# Side-chain replacements in a nanobody designed against a DUF1330 protein

The starting design is a 112-residue nanobody (VHH) that cannot be placed reliably on its target, a DUF1330 domain-containing protein from Alphaproteobacteria. All structures and binding effects described here are computed, and none has been measured.

Target sequence: MKKGYILGQITITDPEKYQKYASETEKIINKFGGRYLVRGGTQSVAEGTPPGNRDVVVEFDSLEKAKEFYHSTEYAEIIDFRKQNSTGYILLVEGY

Starting nanobody: EVQLVESGGGLVQAGGSLRLSCVASGIRWTFYVFAWYRQPPGNERDWVATIPSAQVQSADSVKGRFTVSRDNAKNTLYLQMNSLEPEDTATYYCWDYRRNIWGQGTLVTVSS

In silico complex, binder last:
């Protein structure tokens, strides 16, 4: 079965408010069977201009599980702390 | 343990400039996000600017006037404040994202 991924490149603006999001995300991700593979690790830009300097990669057992997490009631309660205190993008992507 | 100590505050006339310093000890800078906040008298603490490892972000109210920089060799974060206005009067704090540690603050008073 192909895995599902959340890929994101974001830049934190108000980090104290962003921390209210970040402190809860792993617990919620784990409830949907997900795990972080990259969570704000050191970024080295090989080429191009990334839209953010904080990279995240979360792996789920399927793209459907990633969608369940992203649209969950639990995630909905915290998503605004990310959206209002960062810029960048989030993608839901099927694995190889 | 990480300690944050701000300095450089003081009284300045409107239109003037100040440079604040935040010295961090105990942990390598390359692993942490740091930010400046300010608390005007009688008001809530407001975000001013953030310095992640690659790119600086700042609040709209100070964009173009305040610049954040860092000197990794000295473990020091700077806030350069130009074109100061009386509304910039506040106690300024640096903050360590990973450890949730605040400095004690440095007072900036801008007179008209």
């Amino acid at each position: 079965m192909k895995k599902g991924y959340i890929l994101g490149q974001i830049t934190i603006t108000d980090p104290e408010k962003y921390q209210k999001y970040a402190s809860e995300t792993e617990k919620i991700i784990n409830k949907f069977g997900g795990r972080y593979l990259v969570r704000g690790g050191t970024q080295s830009v090989a080429e191009g201009t990334p839209p953010g300097n904080r990279d995240v990669v979360v792996e789920f057992d399927s793209l459907e599980k990633a969608k369940e997490f992203y649209h969950s009631t639990e995630y909905a309660e915290i998503i605004d702390f990310r959206k209002q205190n960062s810029t960048g993008y989030i993608l839901l992507v099927e694995g190889y | 343990e990480v300690q944050l100590v701000e300095s450089g505050g003081g009284l300045v006339q409107a239109g003037g400039s100040l440079r604040l310093s935040c010295v961090a000890s105990g942990i390598r800078w390359t692993f942490y996000v740091f930010a400046w906040y300010r608390q005007p008298p009688g008001n809530e603490r407001d975000w001013v600017a953030t310095i992640p490892s690659a790119q600086v972000q700042s609040a709209d109210s100070v964009k173009g006037r305040f610049t954040v920089s860092r000197d990794n060799a000295k473990n020091t974060l700077y806030l350069q404040m130009n074109s100061l206005e009386p509304e910039d009067t506040a106690t300024y704090y640096c903050w360590d994202y990973r450890r949730n540690i605040w400095g004690q603050g440095t007072l900036v008073t801008v007179s008209s």

Residues are numbered sequentially along each chain, without an antibody numbering scheme.

## 1. R98Q

The binder's R98, in CDR3, has no assignable contacts, and glutamine removes its positive charge. The variant's predicted engagement with the target fades. Its placement remains uncertain, leaving the loss unexplained, and R98 stays.

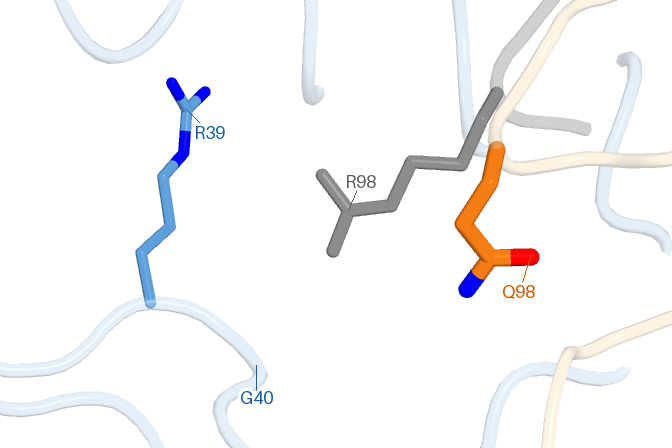
R98Q beside target R39 and G40, with the old side chain gray, the new one orange and target residues blue. Only one of the repeated predictions is pictured each time, with dashes for its possible hydrogen bonds; the description keeps to bonds found in a majority of the models.

## 2. V56T

In the binder's CDR2, V56, also without known partners, becomes the similarly shaped but more polar threonine. The replacement seems not to matter for predicted binding. No dependable arrangement emerges, and the starting design is kept.

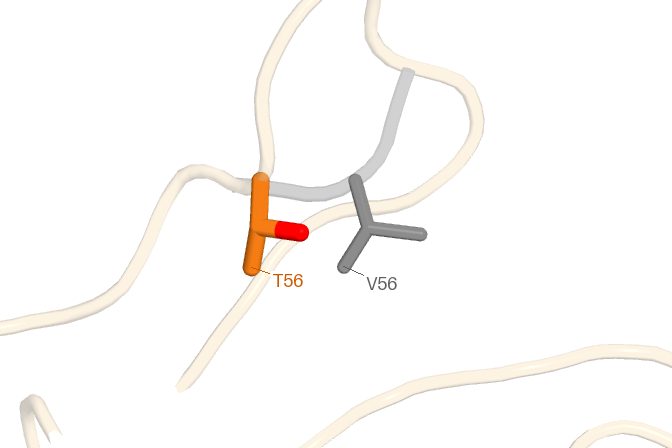
V56T, with no target residue near enough to draw.

## 3. T50V and R98P

This variant removes the hydroxyl of binder T50 in CDR2 and puts proline at R98; neither original residue has defined contacts. Against the best design so far, it loses on predicted affinity. The complex stays unresolved, and either replacement could be responsible.

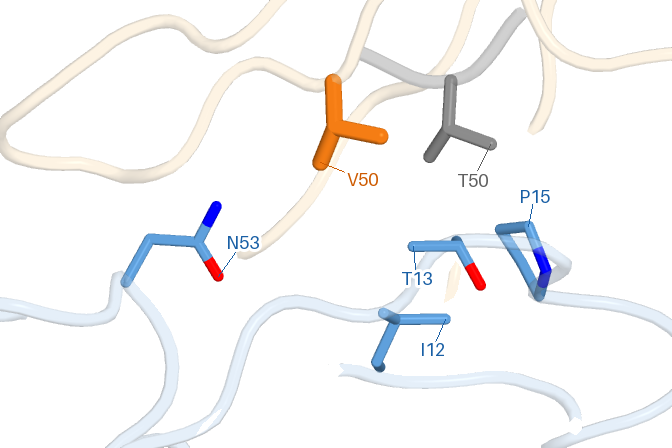
T50V near target I12, T13, P15 and N53.

## 4. Y97M

Flexible methionine replaces the binder's aromatic Y97, a CDR3 residue whose partners are uncertain. Modelled binding is impaired. There are no reliable contacts to interpret, although the result may reflect a preference for a ring here.

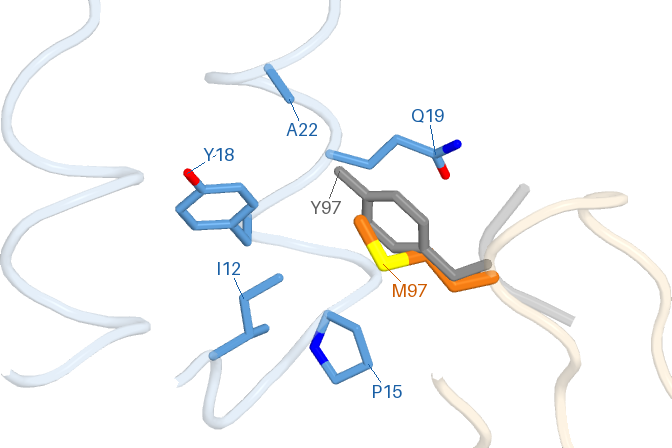
Y97M among target I12, P15, Y18, Q19 and A22.

## 5. A35K

The binder's small A35, in CDR1 and without established contacts, becomes a long, positively charged lysine. With A35K present, the hold on the target is expected to loosen. The binder still has no settled position, so any role for size or charge is conjecture.

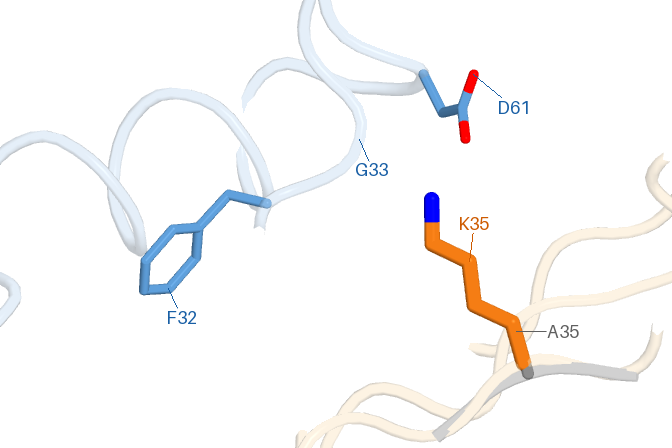
A35K near target F32, G33 and D61, with the old binder superimposed on the new pose.

## 6. A35R

The same alanine is next exchanged for arginine. Engagement with the target is predicted to weaken. Again no trustworthy interface forms, but the two results suggest that long cationic side chains suit this position poorly.

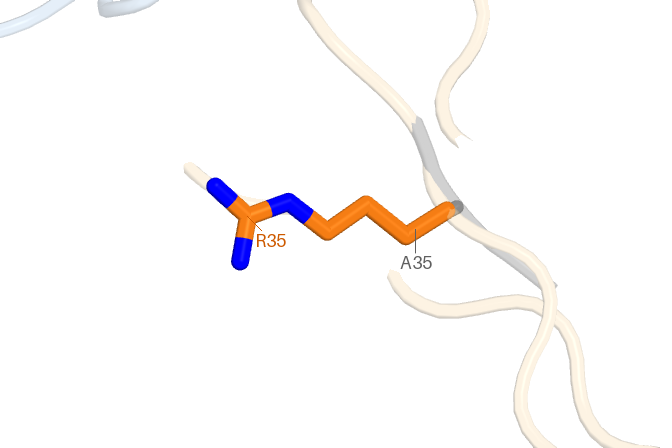
A35R, with the old binder superimposed on the new pose and no target residue nearby.

## 7. A35G

Glycine removes the methyl group of binder A35 altogether. In the prediction, this seems to hurt binding. The placement is still undetermined, but excess bulk cannot explain all three losses. Alanine may balance compactness with backbone stability, and the starting design remains the best so far.

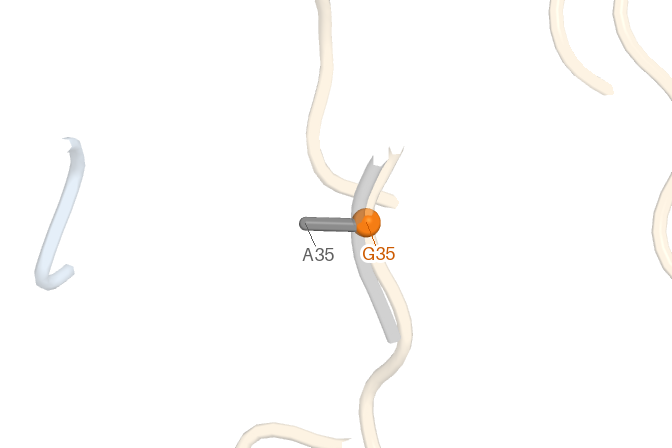
A35G, with the old binder overlaid on the new pose and no target residue in range.

## 8. Y97W and N100S

Two binder CDR3 residues without defined partners change together, Y97 to tryptophan and N100 to serine. The variant wins on predicted affinity against the starting design, and both replacements are carried forward.

The binder now adopts a well-defined position. Its W97 lies against target I12 and the helical residues P15, Y18, Q19 and A22, while the W97 backbone and S100 each hydrogen-bond to Q19. The broad indole plausibly covers this largely nonpolar patch better than tyrosine, although this variant cannot divide the credit.

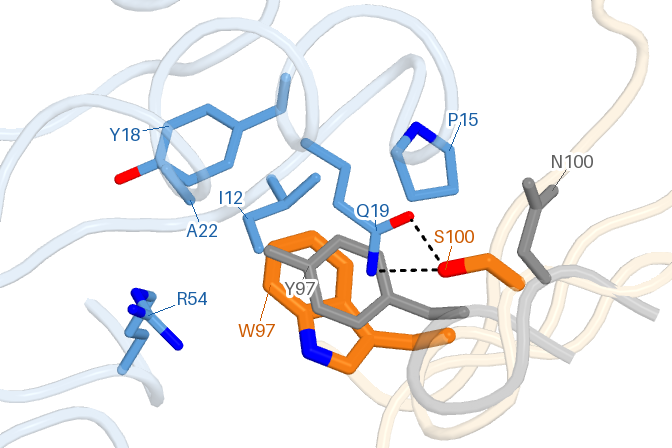
Y97W and N100S with target I12, P15, Y18, Q19, A22 and R54.

## 9. W97V

Valine replaces binder W97, which spans target I12, P15, Y18, Q19 and A22. Computed binding is severely impaired. The defined interface disappears even though S100 remains, so the tryptophan matters in its own right. Hydrophobicity alone appears insufficient, probably because valine cannot reach across the patch.

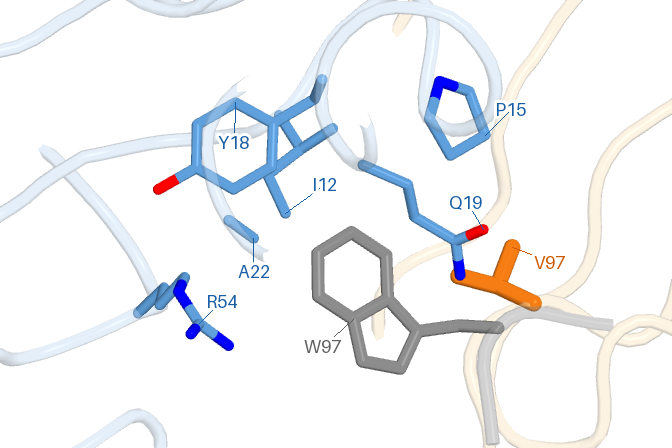
W97V with target I12, P15, Y18, Q19, A22 and R54.

## 10. T50W, S53Y and A54F

Three aromatic residues enter the binder's CDR2. Beforehand, T50 hydrogen-bonds to the backbone of target T13 and rests on P15, while S53 and A54 only graze target N53. With these replacements, the binder's hold is predicted to loosen, and none is kept.

W50 meets target I12 and P15, Y53 meets G40, and F54 brushes T42. Binder W47 gains contact with P15, and Q57 bonds to N53. However, positions 47 and 50 lose their bonds to the T13 backbone, binder Y32 loses its bond to target R54, and binder V33 leaves P15. The added bulk seems to disrupt more than it supplies.

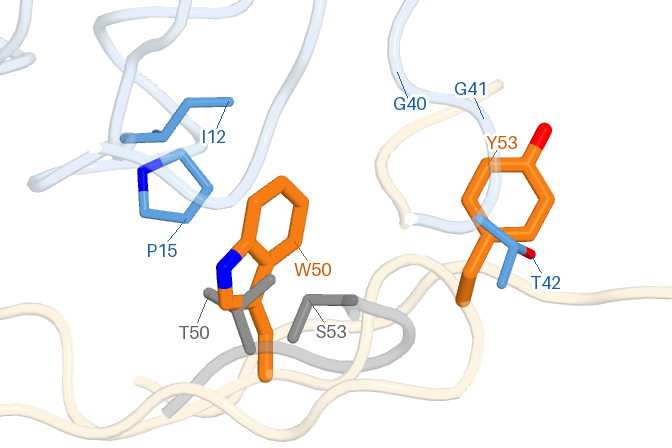
T50W and S53Y near target I12, P15, G40, G41 and T42, with the old binder overlaid on the new pose.

## 11. S58Y

Binder S58, in CDR2, makes no persistent contact with the target and becomes tyrosine. The replacement seems to help modelled binding and is retained. Y58 makes no lasting contact either, so the interface does not explain the gain.

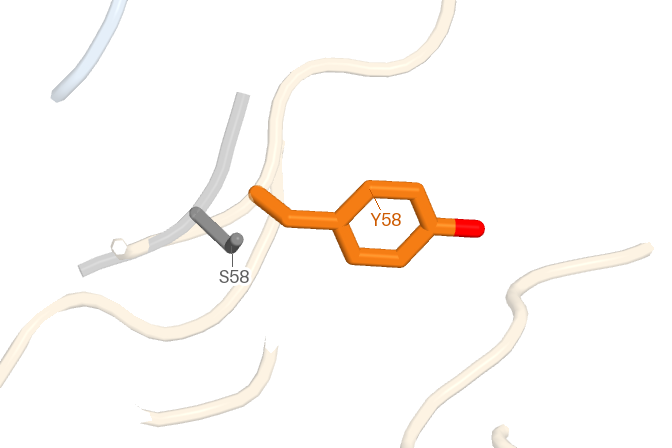
S58Y, with no target residue close enough to show.

## 12. V33L, F34I and A54G

In the binder's CDR1, V33 rests on target P15 and F34 has no stable target partner, while A54 in CDR2 skims target N53. Replacing all three beats the best design so far on predicted affinity, and the set is kept.

L33 now contacts target I12, I34 still has no steady partner, and G54 remains marginal to N53. Leucine's longer reach may contribute, but so may changes in the binder's own packing or loop flexibility.

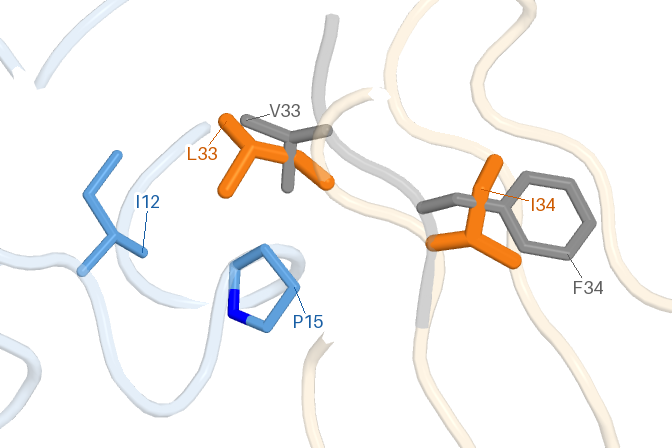
V33L and F34I with target I12 and P15.

## 13. L33K, T50W and W97Y

These replacements alter binder L33, which touches target I12; T50, which engages T13 and P15; and W97, which covers I12 and the adjoining helix. Predicted engagement fades sharply, and the variant is dropped.

No reliable placement survives. A charge beside nonpolar I12, crowding at position 50 and a smaller ring at 97 are all plausible causes, which cannot be separated here.

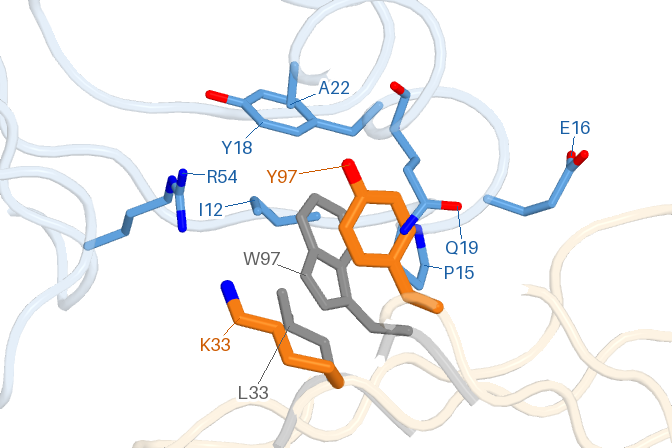
W97Y and L33K overlaid on the earlier pose, near target residues including I12, P15, Y18 and Q19.

## 14. P52S

Serine replaces the binder's P52, a CDR2 residue that scarcely reaches target N53. The change appears to help predicted binding and is carried forward.

S52 hydrogen-bonds to N53 through both backbone and side chain, and binder Q55 now lies against N53 and bonds to it too. Removing proline frees a backbone NH and relaxes the loop's geometry, which probably lets it fit this polar site.

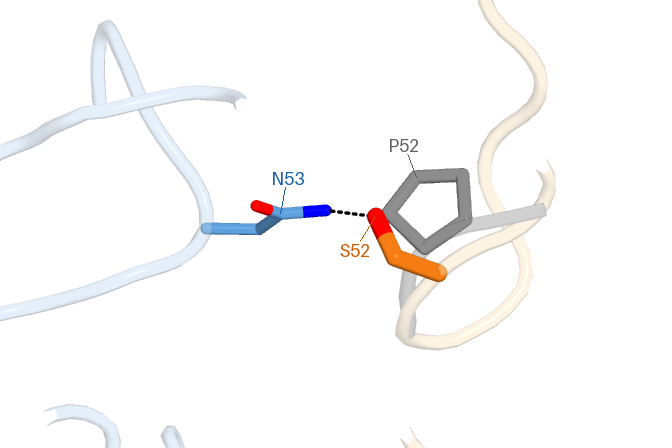
P52S beside target N53.

## 15. L33I and S52Y

Binder L33, by now touching both target I12 and P15, becomes isoleucine, while S52, bonded to target N53, becomes tyrosine. Computed binding improves, and both replacements are kept.

Y52 preserves the backbone bond to N53, lies along N53 and R54, and hydrogen-bonds to R54. I33 retains only P15, and binder W97 also loses contact with I12. Wider coverage of the target's N53–R54 strand may outweigh these losses, though neither replacement is tested alone.

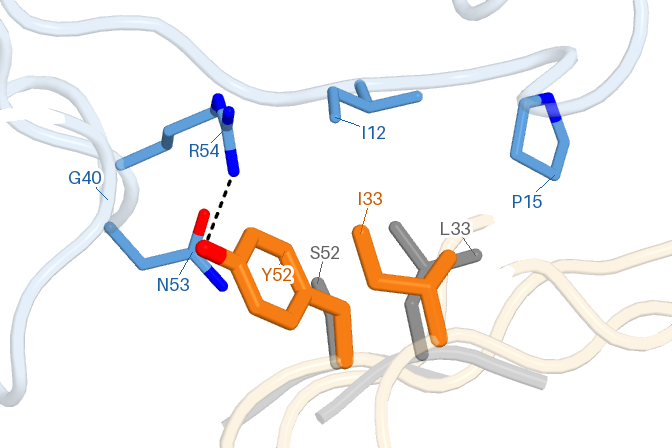
S52Y and L33I with target I12, P15, G40, N53 and R54.

## 16. Y52I and W95E

Isoleucine replaces binder Y52, the partner of target N53 and R54, and glutamate replaces W95, a CDR3 residue resting on target P15, E16 and Q19. With both present, the hold is expected to loosen greatly, so neither is retained.

The binder can no longer be positioned with confidence. Isoleucine lacks tyrosine's ring and hydroxyl, while glutamate would put a negative charge near E16 in place of a broad packing surface. Either could contribute.

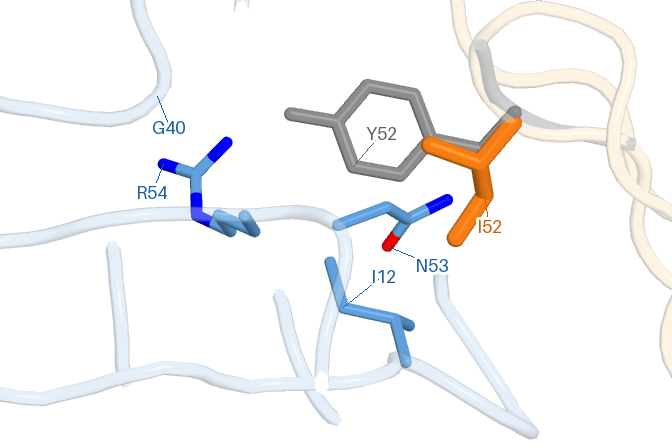
Y52I overlaid on the earlier pose, with target I12, G40, N53 and R54.

## 17. W95D and W97F

The binder's W95, against target P15, E16 and Q19, becomes aspartate, and W97, against P15, Y18, Q19 and A22, becomes phenylalanine. Predicted engagement falls steeply, and both tryptophans stay.

The variant has no dependable binding geometry. Reduced coverage of the helix and repulsion from E16 are reasonable explanations, although their shares are unknown.

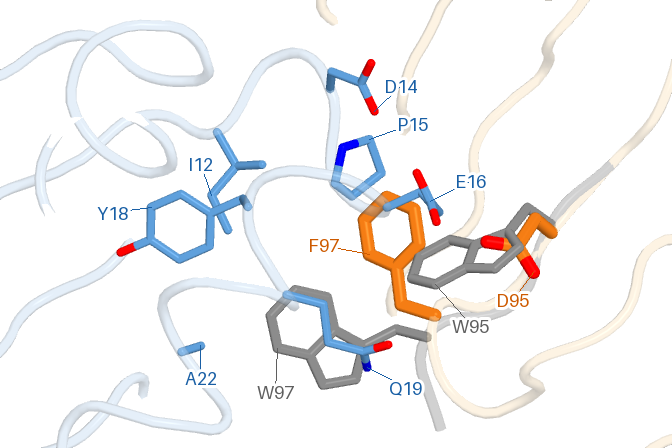
W97F and W95D overlaid on the earlier pose, near target residues including P15, E16, Y18 and Q19.

## The final design and what the target favors

The best design overall is variant 15, whose predicted binding is far better than that of the start and whose interface is modelled with confidence. It carries V33I, F34I, P52Y, A54G, S58Y, Y97W and N100S.

Final nanobody: EVQLVESGGGLVQAGGSLRLSCVASGIRWTFYIIAWYRQPPGNERDWVATIYSGQVQYADSVKGRFTVSRDNAKNTLYLQMNSLEPEDTATYYCWDWRRSIWGQGTLVTVSS

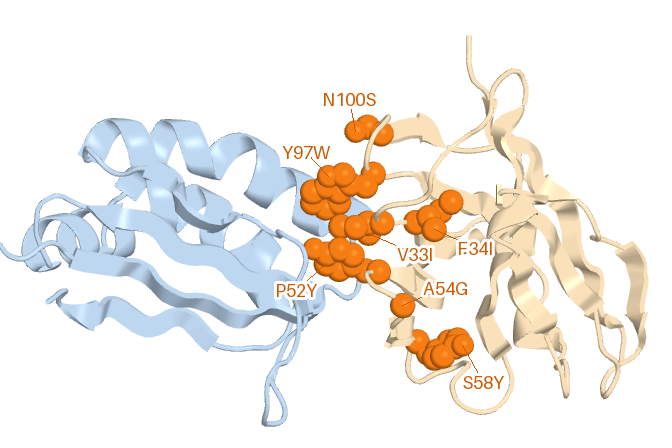
The final complex, with the target pale blue, the binder pale orange and side chains that differ from the start as orange spheres.

The predictions favor broad aromatic coverage of the target helix from P15 to A22. Tryptophan at binder position 97 has the clearest support; W95 lies on the same helix but is only ever replaced alongside another residue. Binder I33, A35 and T50 provide compact contacts around target P15, S100 bonds to Q19, and the framework's Y37 and W102 meet E16, with Y37 also bonding to D14.

Beside the helix, the favored design supplies hydrogen-bonding partners: binder W47 and T50 for the target's T13 backbone, Y52 and Q55 for N53, and Y32 and Y52 for R54. Tyrosine at binder position 58 is also preferred, for no evident structural reason.

The predictions argue against smaller side chains at binder position 97, proline at 52, glutamine at 98, and lysine, arginine or glycine at 35. With less certainty, because the replacements come in combination, they also disfavor acidic residues at 95, lysine at 33 and tryptophan at 50.